# Side-chain mutations in a minibinder against phosphoserine phosphatase 1

The target, phosphoserine phosphatase 1: MITRIAIVRHGTTSWNKAGRLQGHSDIPLDEEGILQAQKLGLRLSGEHWDLLYSSHLLRARQTAAIIGQELGIHEVMEDNRLGEAGGGLIEGTTEEERVHKWGDNWKHLDLGMETNNDVVTRGMAFIEDLVAAHNGKHILLVSHGSFIKQMLAQLLPEMPPASAMKNTSITRLQFTDNSWYCELFNCINHLE

The starting binder, 86 residues long: GPGGVFTPRQRELLRRYFFVAHRALNLEFLRALLAYNGMEPDPDFIQAFVDISSDPSLSEAEREERLLALFDVKLDEHDRRAAANQ

Predicted starting complex, target first:
């Protein structure tokens, strides 16, 4: 049996366009983000999907709801383990503001940011539960840029590290024989 | 290992990711794959990848066969360089 998981980054928000780190801040999709989610929903509407999950954050929930309307899937299953990496004191800041306030090496300071290990720990717990419960299913997940990057690095350690996950990009994974495989990475063909 | 010739397992995984690049015609990912594994993303190789991936006269099976052959040349070039440096 092959379990098929597609992971989507939420559509754009005003903070994406302003270069502001969002983390746990609950910023809604902007108009472009809504259109992006609609285009992805149309792209996926000719395919078979069993389940639709979303992070609890508004931008992911909105993206999932829009896609679900196009797929005819009206139950979006929320799970907070799909949430973005927490930003602590840097939420709402731009890179320029971070450098000005804390210096070029701000990433090495303890500013309350959720660690990569904590993100991977909760993400792996979710993924393990998901594949144990839904063997052979086609599952769509809507989550966030840092979460997706860290999970891909964990699940596919021989894949080149992702530079950035694009808004409404889709990455398709297979789980079979206790191994993870990538079929499609960071794809935005619905926007081109 | 990473500094030597590719093992059969490494070659299998690299071929899988090469086909990930093909499926979306993702040149950024293809270049990253090559660089991450110490292979040169020379222009003739990239152009051949695009030409084969986009050729409407090929069936998908024919396309995959040609892409596999193209990539195996790249893997063999790496292995020859790695062996010469030991």

The site combines a target loop, from Glu158 to Ser163, with a strand running from Tyr181 to Leu184 and on into Phe185. On the binder's first helix, Leu13 and Tyr17 meet the loop, while Arg16, Val20 and Arg23 follow the strand. On its second helix, Phe29, Ala32, Leu33 and Tyr36 gather around target Pro160, and Glu28 hydrogen-bonds to target Ser163.

Each candidate adds a mutation to the incumbent, the best design so far, and is compared with it. All structures and binding effects are computed, and would need experiments to confirm them.

## Glutamate in place of Arg16

With glutamate in place of Arg16, the binder is predicted to bind far worse. The arginine, on the first helix, lies against target Tyr181, whereas the mutant cannot be placed reliably on the target. Arginine's long, positive side chain suits an aromatic ring, and a shorter, negative one probably cannot substitute.

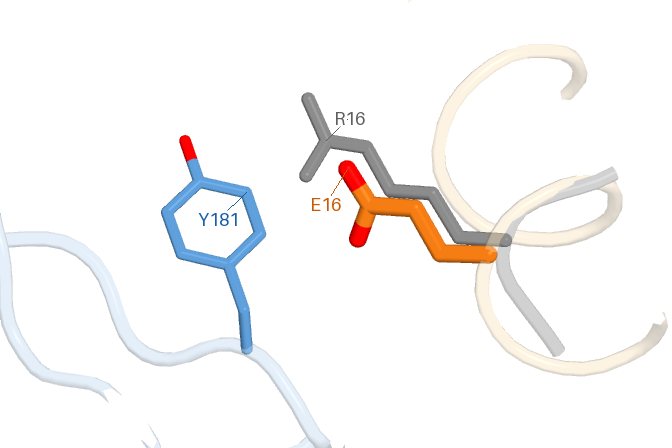
Glutamate in place of Arg16 near target Tyr181, with the old side chain gray, the new one orange and the target blue. Each close-up shows one of several predicted models, with close polar atoms joined by dashes; the discussion ignores those that don't recur across predictions.

## Tyrosine in place of Ala24

With tyrosine in place of Ala24, modelled binding weakens sharply. This first-helix alanine only grazes target Leu184, Cys187 and Asn189, and the candidate has no dependable binding arrangement. The space may be too small for an aromatic ring.

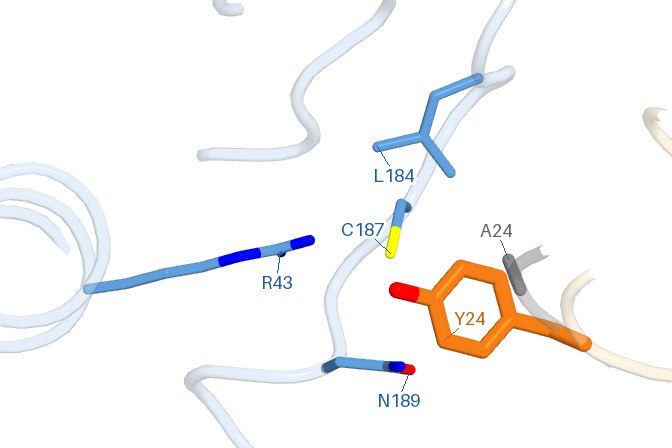
Tyrosine in place of Ala24, with target Arg43, Leu184, Cys187 and Asn189.

## Tryptophan in place of Val20

The predicted affinity of the candidate with tryptophan in place of Val20 falls steeply. From the first helix, valine nestles against target Cys182, Glu183, Leu184 and Phe185. With tryptophan, the binder's position becomes uncertain, suggesting that the large indole overfills a close fit.

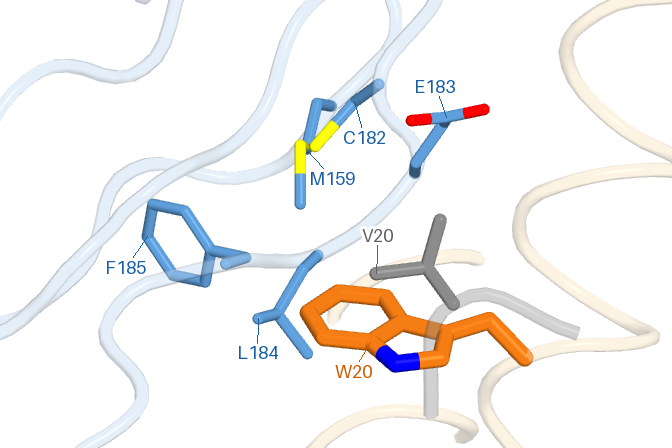
Tryptophan in place of Val20, with target Met159 and Cys182 through Phe185.

## Serine in place of Ala24

Once serine stands in place of Ala24, binding is expected to increase over the incumbent, still the starting design. Alanine's glancing touch on target Cys187 becomes a firmer contact. Serine adds only a hydroxyl, so it plausibly fills space that cannot accommodate tyrosine. This candidate becomes the incumbent.

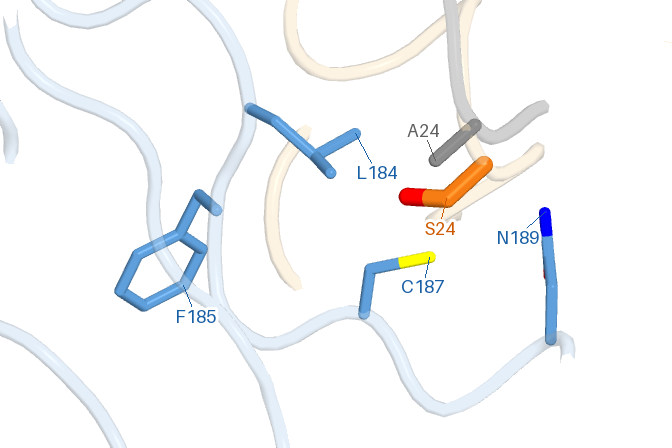
Serine in place of Ala24, with target Leu184, Phe185, Cys187 and Asn189.

## Lysine in place of Leu33

With lysine in place of Leu33, the binder is expected to bind much less well. The leucine, on the second helix, rests against target Pro160, and no trustworthy complex emerges for the mutant. Proline's nonpolar ring probably offers lysine nothing to repay the cost of removing its charge from water.

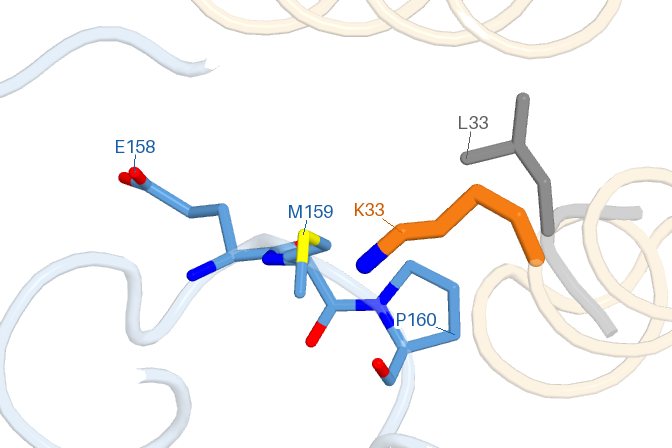
Lysine in place of Leu33, overlaid on the earlier design's pose, with target Glu158, Met159 and Pro160.

## Valine in place of Leu13

With valine in place of Leu13, predicted binding improves. Both side chains reach from the first helix to lie against target Glu158, so the contacts do not explain the gain. Val13 is carried forward alongside Ser24.

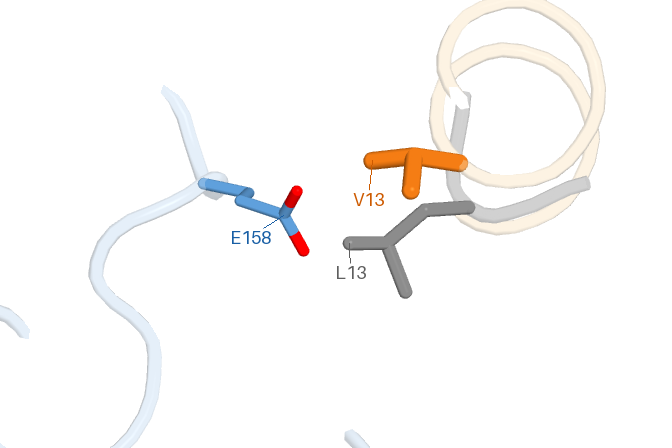
Valine in place of Leu13, with target Glu158.

## Proline in place of Arg16

Computed affinity drops greatly for the candidate with proline in place of Arg16. The contact with target Tyr181 disappears, as does the incumbent's salt bridge from binder Arg9 to target Glu158. Binder Tyr17, Glu28 and Ala32 gain contacts with the target loop, but these do not compensate. Proline may distort the helix, and the glutamate result suggests that losing arginine is costly in itself.

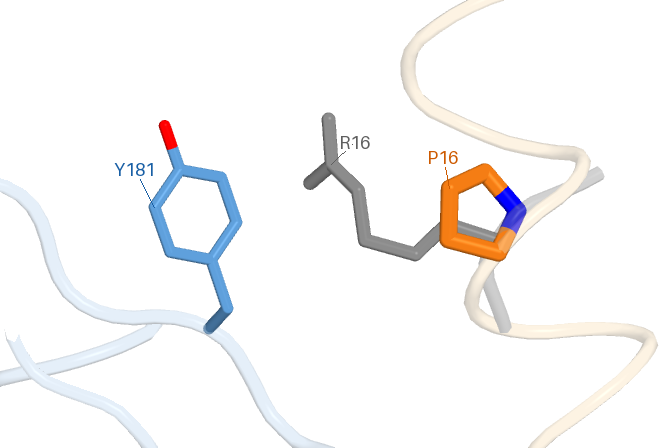
Proline in place of Arg16, with target Tyr181.

## Asparagine in place of Leu25

Once asparagine is in place of Leu25, binding is expected to rise relative to the incumbent. Leucine, in the loop after the first helix, makes no lasting contact with the target, whereas asparagine's amide donates a hydrogen bond to target Glu192. Binder Ser24 also trades its contact with target Cys187 for a hydrogen bond to the backbone of target Phe185. Both bonds may contribute, and Asn25 joins the incumbent.

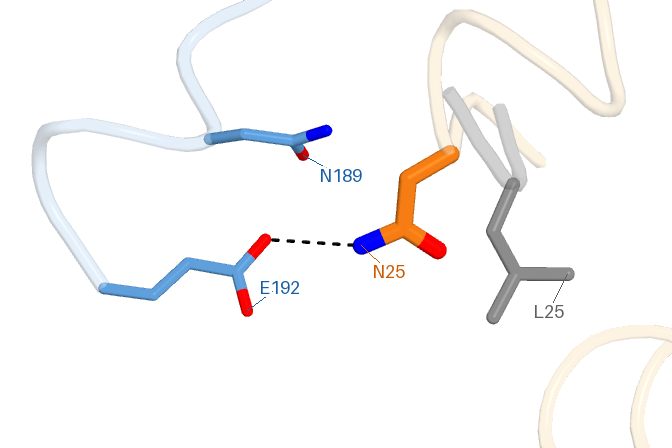
Asparagine in place of Leu25, with target Asn189 and Glu192.

## Arginine in place of Glu64

With arginine in place of Glu64, the binder is predicted to bind about as well as before. Neither residue engages the target from this fourth-helix position, which likely explains why reversing the charge matters so little. The incumbent keeps glutamate.

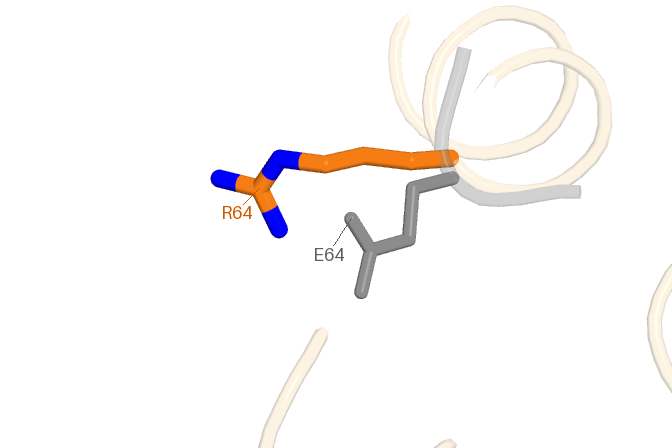
Arginine in place of Glu64, with no target residue near enough to draw.

## Glutamate in place of Val20

With glutamate in place of Val20, computed binding weakens greatly. Glutamate gives up valine's hold on the target strand, and the binder shifts. Its Arg23, Ser24 and Asn25 lose their hydrogen bonds to the target, while its Leu14, Tyr17 and Ala32 gain contacts with the target loop. A carboxylate seems poorly suited to this snug position, where it would have to shed water.

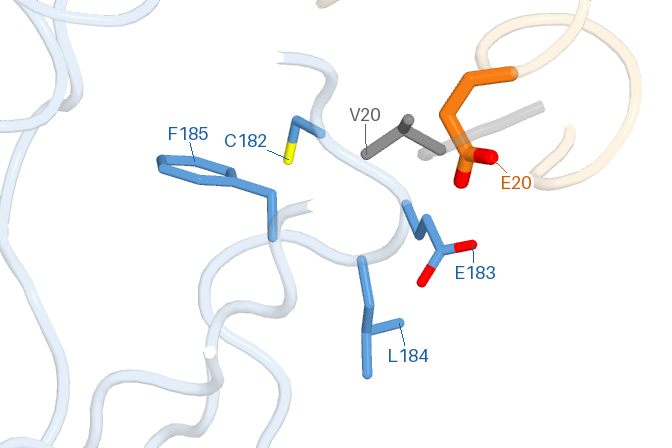
Glutamate in place of Val20, with target Cys182 through Phe185.

## Arginine in place of Tyr17

The candidate with arginine in place of Tyr17 has much lower predicted affinity. The first-helix tyrosine lies against target Met159. Arginine keeps that contact and also engages target Glu158, forming a salt bridge and a hydrogen bond to its backbone, while binder Ala32 gains contact with target Pro160.

However, binder Arg9 and Val13 lose their hold on target Glu158, and binder Arg16 leaves target Tyr181. The new arginine may compete for a glutamate that already has a partner, so an attractive local bond must be weighed against the whole interface.

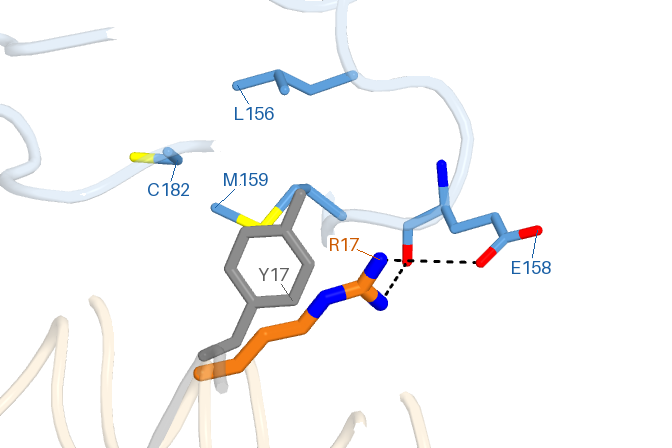
Arginine in place of Tyr17, with target Leu156, Glu158, Met159 and Cys182.

## Glycine in place of Glu28

Once glycine is in place of Glu28, binding is expected to stay level with the incumbent. Although hydrogen-bonded in the starting design, this second-helix glutamate only brushes target Ser163 and Lys166 in the incumbent. Glycine makes no stable contact, but there is apparently little to lose. The mutation is not kept.

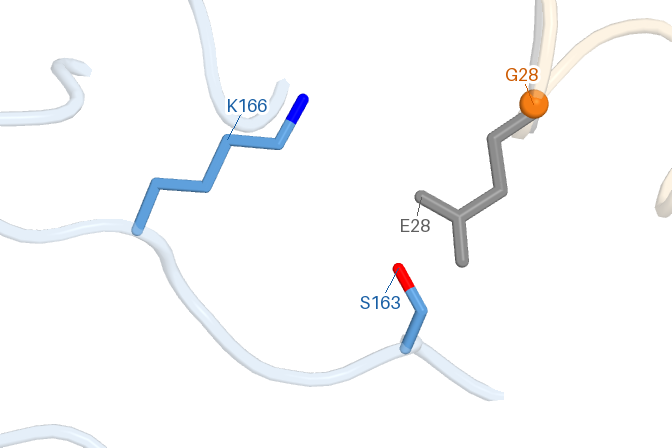
Glycine in place of Glu28, with target Ser163 and Lys166.

## Alanine in place of Val73

With alanine in place of Val73, the binder is modelled as binding much the same. Neither side chain holds a target contact from the fourth helix, so the trimming probably leaves the interface undisturbed. The incumbent is unchanged.

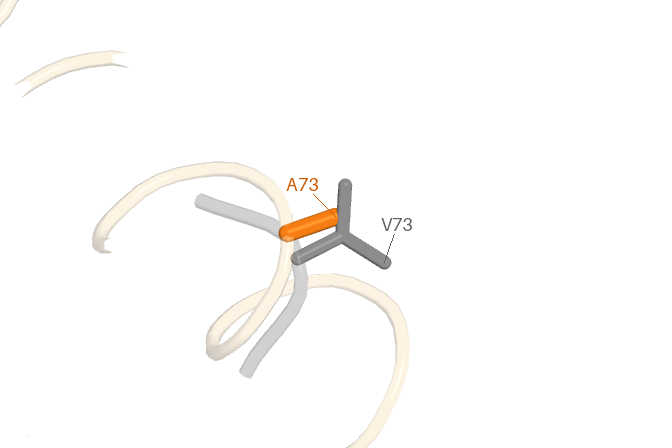
Alanine in place of Val73, with no target residue close enough to show.

## Phenylalanine in place of Tyr17

With phenylalanine in place of Tyr17, predicted binding holds steady. The ring still meets target Met159 and now also contacts target Glu158. Taken with the arginine result, this suggests that the aromatic ring matters and the hydroxyl is dispensable. The incumbent retains tyrosine.

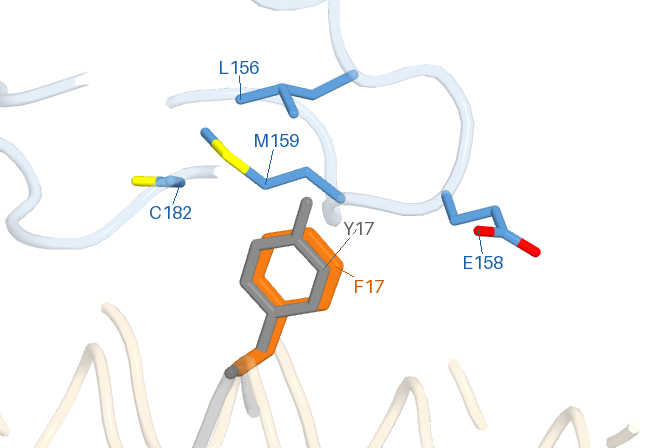
Phenylalanine in place of Tyr17, with target Leu156, Glu158, Met159 and Cys182.

## Phenylalanine in place of Val20

Modelled affinity decreases sharply for the candidate with phenylalanine in place of Val20. Valine's close fit along the strand gives way to a faint touch on target Glu183, and the binder moves. Its Val13 reaches target Tyr181 and its Leu14 and Tyr17 reach target Glu158, but its Arg23, Ser24 and Asn25 lose their hydrogen bonds. As with tryptophan, nonpolar character seems insufficient when the side chain is too large.

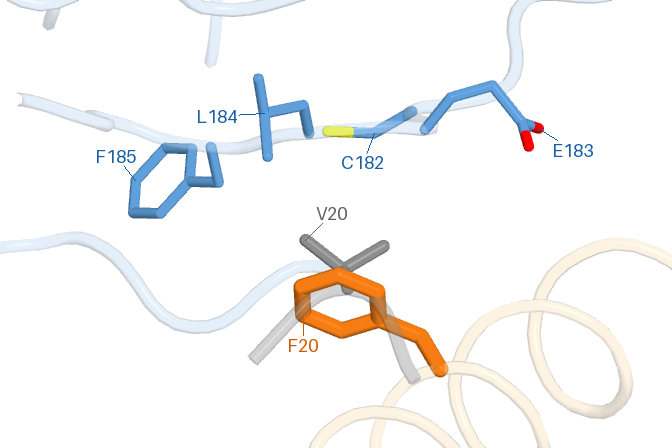
Phenylalanine in place of Val20, with target Cys182 through Phe185.

## The resulting design and the target's preferences

The best design overall carries valine in place of Leu13, serine in place of Ala24 and asparagine in place of Leu25. It is predicted to bind far better than the start, and its interface is modelled with confidence.

Its sequence: GPGGVFTPRQREVLRRYFFVAHRSNNLEFLRALLAYNGMEPDPDFIQAFVDISSDPSLSEAEREERLLALFDVKLDEHDRRAAANQ

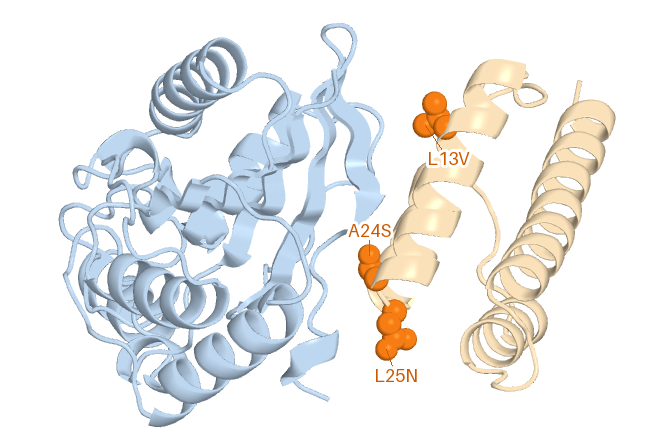
The whole final complex, with the target pale blue, the binder pale orange and the side chains that differ from the start as orange spheres.

Along the target strand, the predictions favor a compact, nonpolar valine at binder position 20 and arginine at 16, against target Tyr181. Toward the target loop, they favor an aromatic ring at 17, against target Met159, and valine over leucine at 13, beside the salt bridge from binder Arg9 to target Glu158.

Around the end of the first helix, the preference turns to small polar side chains. Binder Ser24 hydrogen-bonds to the backbone of target Phe185 and binder Asn25 to target Glu192, adding to the bond from binder Arg23 to the backbone of target Glu183. Target Pro160 is covered by binder Phe29, Leu33 and Tyr36, although only position 33 is varied, with nonpolar leucine preferred.

Binder positions 28, 64 and 73 tolerate the mutations tried, without predicted gain. The predictions argue against bulky rings at 20 or 24, glutamate or proline at 16, and charged side chains in place of the close-fitting residues at 17, 20 and 33.